Mutations in a minibinder against peptide-methionine (R)-S-oxide reductase

The target was a eukaryotic peptide-methionine (R)-S-oxide reductase.

Target sequence: MASGGSSKQRSEEEWRAILSPEQFRILRQKGTELPGTGEYNKFKADGVYNCAGCGTPLYKSDTKFDSGCGWPAFFEGLPGAINRTPDPDGRRVEITCAACGGHLGHVFKGEGFKTPTDERHCVNSVSIKFTPAS

Starting binder sequence: VLKEYYTKEEYEEILKLAMEILEEYPEYFKSEEDRLNFAKFAVLWFLYKYGSEENIAYFYDDFNYHPDLKMMKLAEKVVEKLKEILQ

A model of the two together, with the target as the first chain:
């Protein structure tokens, strides 16, 4: 499949037909999964995290880190994979899959984590699907 | 004594306690609604640590909130105070 910003648009009716109710709520309706419950919250393995909606690669496992905040955290997305949009309330910056517009979560800057970018992409596990390296 | 399951009425009391604790941190919130949304997160985090997944799902409120580190540290303070009150 193409990656890096290729459009994979569907109607919301089409998305509802192929996504689970929880995936639809989070990816399309901008919901947030329960803290601490996500499949990838404490998960560690070598590979790639893809958009659960459209399959576009989003994050490499070597950018994942333990933030202690109850959701998977990454310090950097793959080139062109992640769009950023300030929330209407002006406090947070939403991150979405650039290919399909699926809601991933939010990104924070300047928190002082010992990572190369000092950014934290705080991502719902439901929004992503892991593919092992080998 | 901490429970594995809280009734709806007990949840509302715990949420009220979280709101009262957060009155000590007014600089963190722009409005009462903001404080309430964060209080709901803090109570869910409390239930994650000391309740059950079923109990969390019962009280889940569909809000779009990922805390920054500063807010996560505040949530941990609220959780510890709730534990002390309810223990």
């Amino acid at each position: 499949m193409a990656s890096g910003g290729s459009s994979k648009q569907r109607s919301e009716e089409e998305w509802r037909a192929i996504l689970s109710p929880e995936q639809f709520r989070i990816l399309r309706q901008k919901g947030t999964e329960l803290p601490g419950t996500g499949e990838y919250n404490k998960f560690k393995a070598d590979g790639v995290y893809n958009c659960a909606g459209c399959g576009t690669p989003l994050y490499k496992s070597d950018t994942k880190f333990d933030s202690g905040c109850g959701w998977p955290a990454f310090f950097e997305g793959l080139p062109g994979a992640i769009n950023r949009t300030p929330d209407p309330d002006g406090r947070r910056v939403e991150i979405t899959c650039a290919a399909c517009g699926g809601h991933l979560g939010h990104v924070f800057k300047g928190e002082g984590f010992k990572t190369p970018t000092d950014e934290r992409h705080c991502v719902n596990s439901v929004s992503i699907k892991f593919t092992p390296a080998s | 004594v901490l429970k594995e399951y809280y009734t709806k009425e007990e949840y509302e009391e715990i949420l009220k306690l979280a709101m009262e604790i957060l009155e000590e941190y007014p600089e963190y919130f722009k409005s009462e609604e903001d404080r309430l949304n964060f209080a709901k997160f803090a109570v869910l985090w409390f239930l994650y640590k000391y309740g059950s997944e079923e109990n969390i799902a019962y009280f889940y409120d569909d809000f779009n909130y990922h805390p920054d580190l500063k807010m996560m540290k505040l949530a941990e303070k609220v959780v510890e105070k709730l534990k002390e009150i309810l223990q």

All structures and binding outcomes described here were predicted by computation rather than measured.

1. The first variant changed phenylalanine 29 to glutamine, phenylalanine 41 to tyrosine and histidine 66 to serine. It scored about level with the starting design, which remained the reference. In a binder loop, His66 had nestled among target residues including Trp71, Phe108 and Cys122; the smaller serine only hydrogen-bonded to target Arg92 and His106. Tyr41 kept its packing and added a hydrogen bond to the target's Cys69 backbone, while Gln29 made no lasting contact. Polar gains may have offset lost packing.

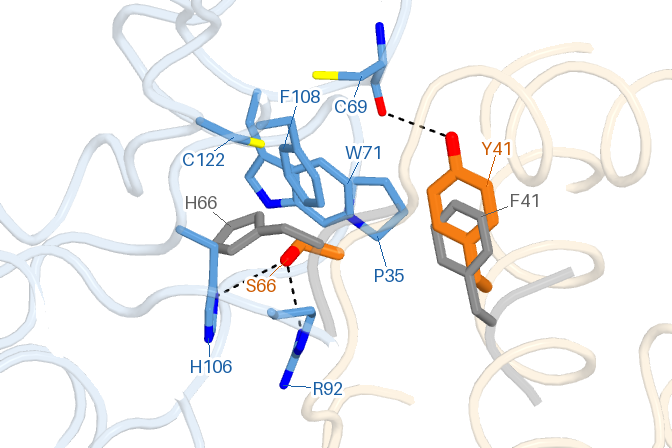
Histidine 66 to serine and phenylalanine 41 to tyrosine, with old side chains gray, new ones orange, and target residues including Cys69, Trp71 and His106 blue. In every panel, a dashed line is a polar contact in that particular model; a bond that most other predictions lack is treated as absent in the text.

2. Changing phenylalanine 41 to glycine, aspartate 62 to glutamate and proline 67 to phenylalanine was disfavored by the calculation. No reliable binding arrangement emerged. Phe41 and Pro67 had both rested against target Trp71, so stripping one side chain and enlarging the other may have spoiled that fit.

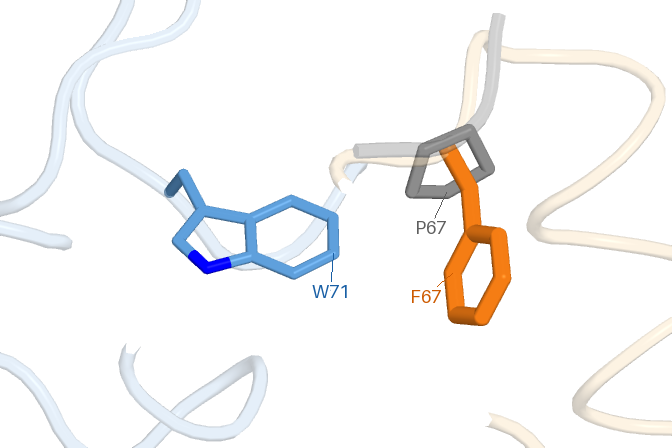
Proline 67 to phenylalanine beside target Trp71.

3. Tyrosine 48 to phenylalanine, tyrosine 65 to asparagine and leucine 69 to isoleucine left the score essentially unchanged, and the reference stood. Lacking a hydroxyl, Phe48 lost a hydrogen bond to the target's Gly36 backbone but still packed there. Asn65 gave up a backbone bond to target Thr32, while Ile69 preserved leucine's contacts with target Glu111 and Phe113.

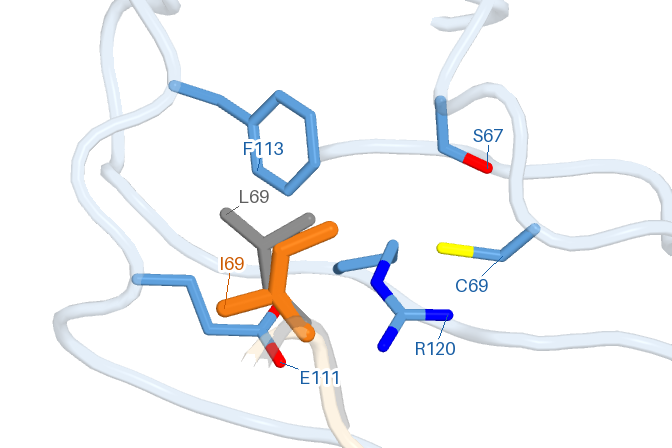
Leucine 69 to isoleucine near target Glu111 and Phe113.

4. Tyrosine 60 to phenylalanine, in the third helix, was neither favored nor disfavored and was not kept. The ring stayed against target Leu34 but lost hydrogen bonds to target Arg25 and the Thr32 backbone. These apparently added little, perhaps because water could satisfy the same groups.

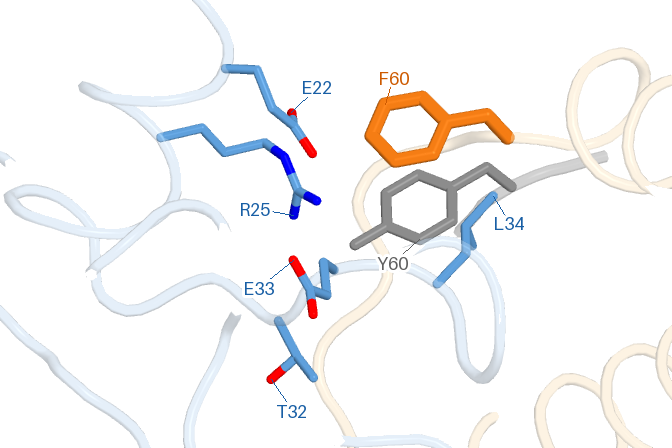
Tyrosine 60 to phenylalanine with target Arg25, Thr32 and Leu34.

5. Mutating asparagine 64 to lysine was expected to give a stronger binder, and this variant became the reference. The loop asparagine had hydrogen-bonded to target Thr32 and the Lys30 backbone. Lysine instead lay against target Gly31, and the binder's neighboring Phe63 gained contact with target Glu33. The new packing may have outweighed the lost bonds.

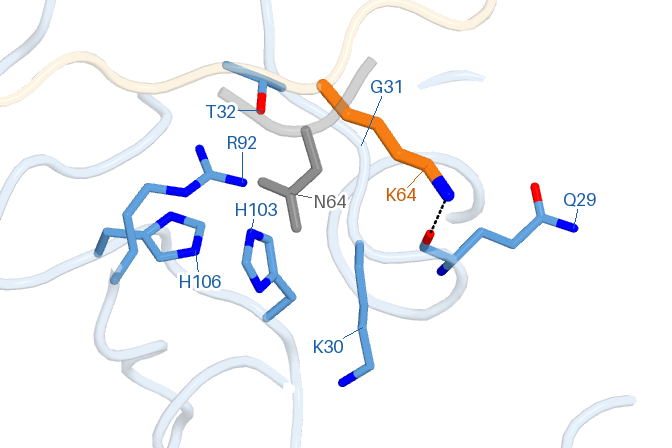
Asparagine 64 to lysine alongside target Lys30, Gly31 and Thr32.

6. A variant combining valine 1 to glycine, phenylalanine 59 to leucine and histidine 66 to methionine was superior by the score, and all three mutations were carried forward. Met66 retained contact with target Thr32, Trp71, Gly105 and Cys122, exchanging Phe108 for Val123 and Asn124. Its flexible, nonpolar chain plausibly fitted this site better. Binder positions 1 and 59 had no persistent target contacts, although their contribution could not be excluded.

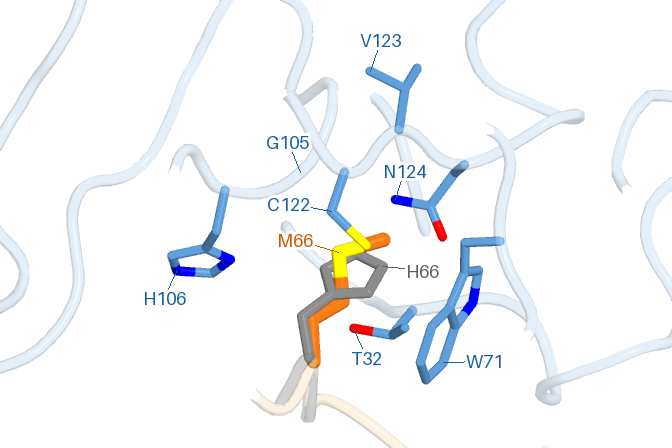
Histidine 66 to methionine among target Trp71, Cys122, Val123 and Asn124.

7. Next came tryptophan 45 to leucine, phenylalanine 63 to asparagine and proline 67 to alanine. The calculation favored this variant, making it the reference. Leu45 still touched target Pro35, and Ala67 kept proline's contacts with target Trp71 and Arg120. Asn63 traded ring packing for another hydrogen bond to the target's Thr32 backbone. Smaller residues seemed sufficient, but none could be credited individually.

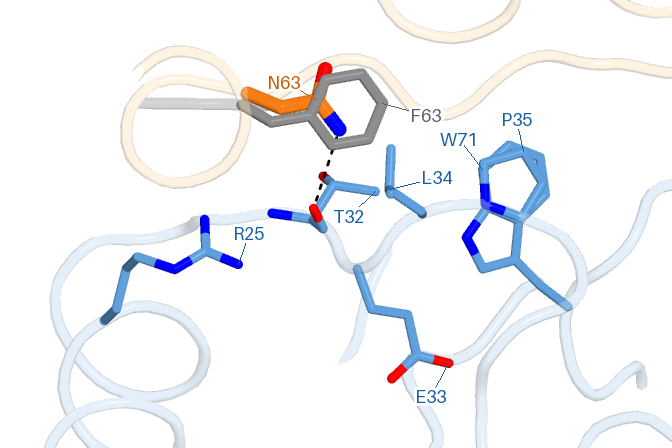
Phenylalanine 63 to asparagine beside target Arg25 and Thr32 through Pro35.

8. With lysine 30 to tryptophan, isoleucine 56 to phenylalanine and alanine 67 to glycine, the design was expected to be a much weaker binder. Neither new aromatic residue settled on the target. Gly67 kept its backbone bond to target Arg120, but both it and binder Phe41 lost their packing against target Trp71. The salt bridge from binder Asp34 to target Arg91 also disappeared, so several losses probably combined.

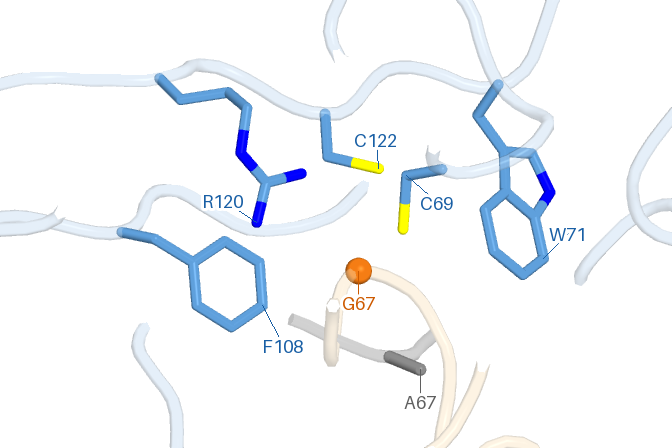
Alanine 67 to glycine near target Trp71 and Arg120.

9. Lysine 30 to serine, phenylalanine 41 to leucine and asparagine 63 to phenylalanine together proved superior by the score and gave the new reference. Ser30 touched target Asp89, replacing lysine's bond to the target's Gly90 backbone. Leu41 held target Pro35 but no longer reached Trp71. The restored Phe63 covered target Thr32 through Pro35; its ring may have been more useful alongside the smaller residues now at binder positions 41 and 45.

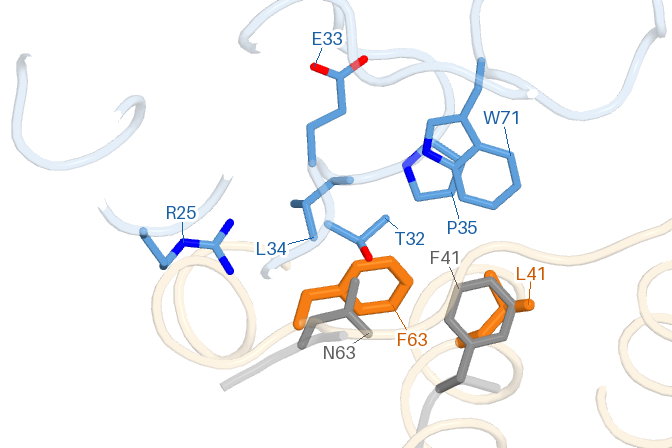
Asparagine 63 to phenylalanine and phenylalanine 41 to leucine, with target Thr32 through Pro35 and Trp71.

10. The single mutation tyrosine 48 to glutamine, in the second helix, was strongly disfavored by the calculation. Glutamine kept both the packing on target Pro35 and the hydrogen bond to its backbone, so local contacts did not explain the decline. The binder shifted, however, parting its Leu44 from target Pro35 and its Ser30 from target Asp89, which may have contributed.

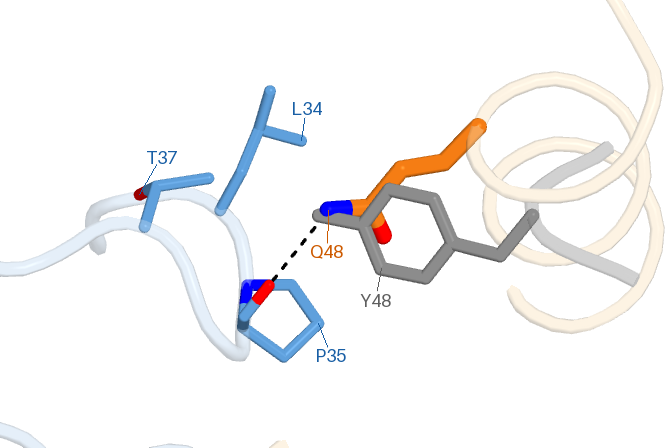
Tyrosine 48 to glutamine beside target Leu34, Pro35 and Thr37.

11. Tyrosine 11 to valine, aspartate 68 to serine and leucine 69 to isoleucine made no appreciable difference to the score and were not retained. Binder position 11 did not engage the target, and Ile69 reproduced leucine's contacts. Ser68 stayed against target Phe108 while removing a negative charge near target Glu111, suggesting that this repulsion was minor or its relief was offset elsewhere.

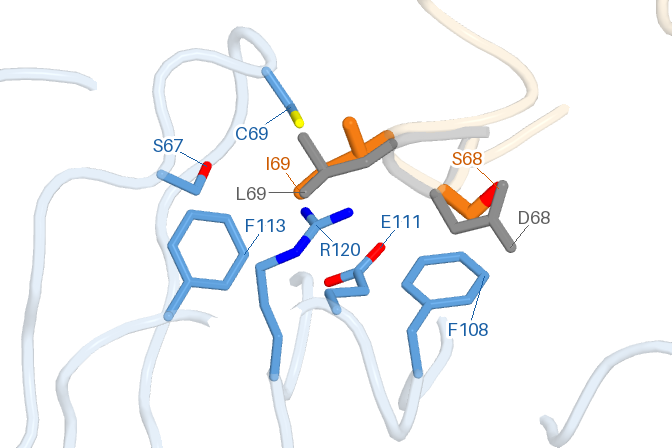
Leucine 69 to isoleucine and aspartate 68 to serine near target Phe108, Glu111 and Phe113.

12. When tyrosine 48 to glutamine accompanied isoleucine 56 to valine and aspartate 68 to serine, predicted binding was about equal to that of the reference, which stayed in place. Gln48 bonded to the target's Pro35 backbone, Val56 still met target Leu34, and binder Met72 gained contact with target Trp71. The companion mutations apparently compensated for glutamine, whose cost therefore seemed to depend on context.

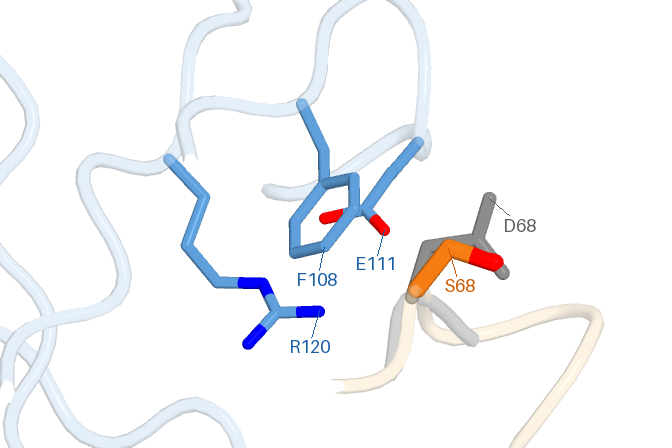
Aspartate 68 to serine with target Phe108, Glu111 and Arg120.

13. The variant bearing glutamate 27 to leucine, serine 30 to valine and lysine 64 to arginine was inferior by the score. Val30 touched target Asp89 and Arg91, and Arg64 bonded to the target's Gln29 backbone. However, Leu27 lost a glancing contact with target Arg91, and binder Tyr48 moved from target Pro35 to Thr37, losing a hydrogen bond. These losses may have outweighed the gains.

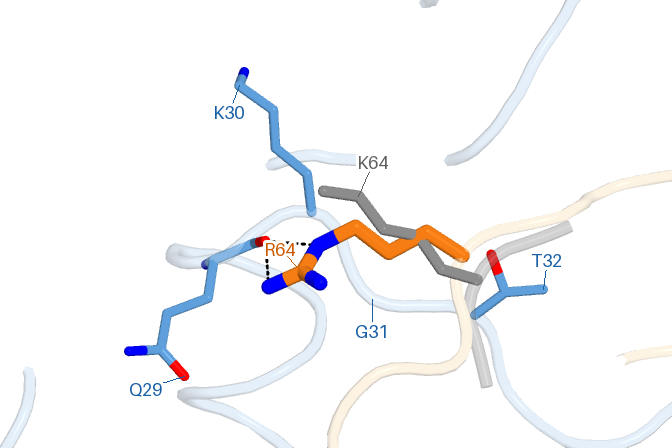
Lysine 64 to arginine alongside target Gln29 through Thr32.

14. Isoleucine 56 to proline, aspartate 68 to asparagine and leucine 69 to tyrosine were expected to yield a weaker binder. Asn68 stayed on target Phe108, but Pro56 lost target Leu34, and Tyr69 kept only its backbone bond to target Glu111. Proline may have disturbed the third helix, and tyrosine may have been too bulky for leucine's place against target Cys69 and Phe113.

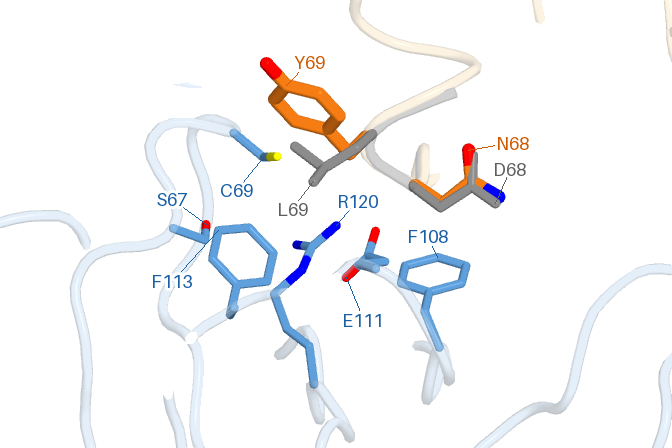
Leucine 69 to tyrosine and aspartate 68 to asparagine near target Cys69, Phe108, Glu111 and Phe113.

15. Aspartate 61 to threonine, aspartate 68 to phenylalanine and lysine 70 to glutamine produced a variant far inferior by the score. It could not be placed reliably on the target, leaving the cause uncertain. Asp68 had adjoined target Phe108, where serine also fitted but a large ring may not have.

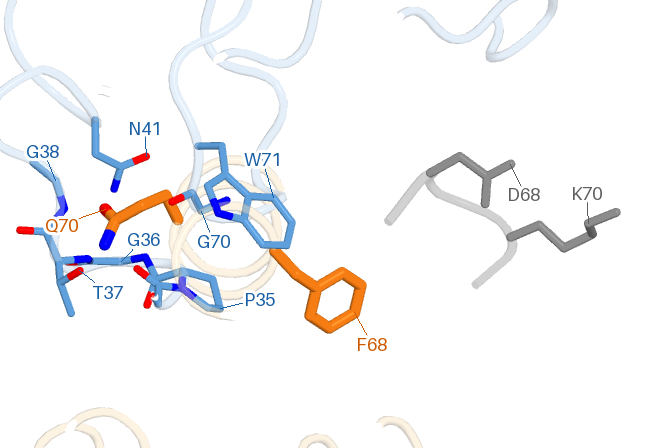
Aspartate 68 to phenylalanine and lysine 70 to glutamine, overlaid on the reference pose, with target Leu34, Pro35 and Trp71.

16. Aspartate 61 to leucine, leucine 69 to arginine and methionine 71 to glutamate were heavily disfavored by the calculation. No dependable complex was predicted. Asp61 and Met71 had only grazed the target, whereas Leu69 had lain against target Cys69, Glu111 and Phe113. Placing a charge on that partly nonpolar patch was a plausible but unproven cause.

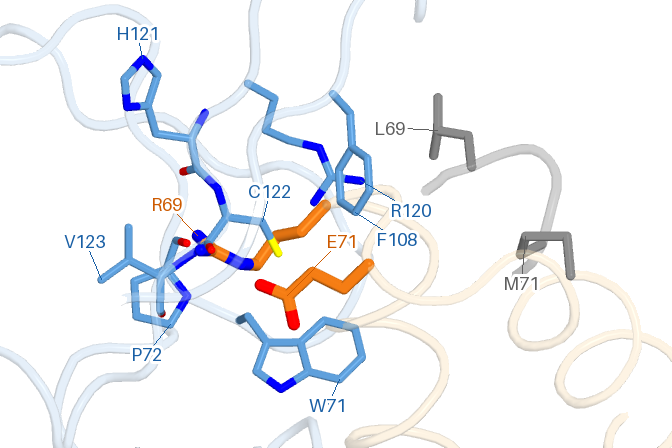
Leucine 69 to arginine and methionine 71 to glutamate, overlaid on the reference pose, with target Trp71, Phe108 and Arg120.

The best design was variant 9, which built on variants 5, 6 and 7 and was expected to be a far stronger binder than the start.

Final binder sequence: GLKEYYTKEEYEEILKLAMEILEEYPEYFSSEEDRLNFAKLAVLLFLYKYGSEENIAYLYDDFKYMADLKMMKLAEKVVEKLKEILQ

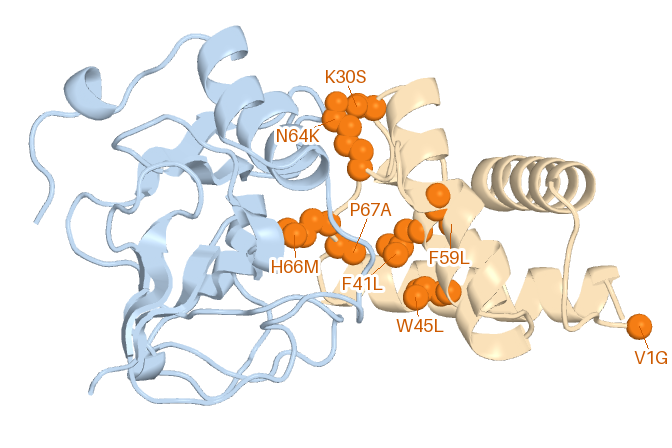
The final complex, with the target pale blue, the binder pale orange and side chains differing from the start as orange spheres.

Overall, the predictions favored nonpolar coverage of target Leu34 and Pro35, supplied by binder Leu41, Leu44, Tyr48, Ile56, Tyr60 and Phe63. Tyrosine was a safer choice than glutamine at position 48, whereas the hydroxyl at 60 appeared dispensable. Binder residues 63 to 69 formed backbone hydrogen bonds to target Arg25, Thr32, Arg92, Glu111 and Arg120. Along this stretch, the favored designs carried lysine at 64, flexible methionine at 66, compact alanine or proline at 67 against target Trp71, a small polar residue at 68 and a branched aliphatic residue at 69 against target Phe113. The substitutions to avoid, though tested only in combinations, were glycine at 41, proline or phenylalanine at 56, glycine or phenylalanine at 67, phenylalanine at 68, and tyrosine or arginine at 69.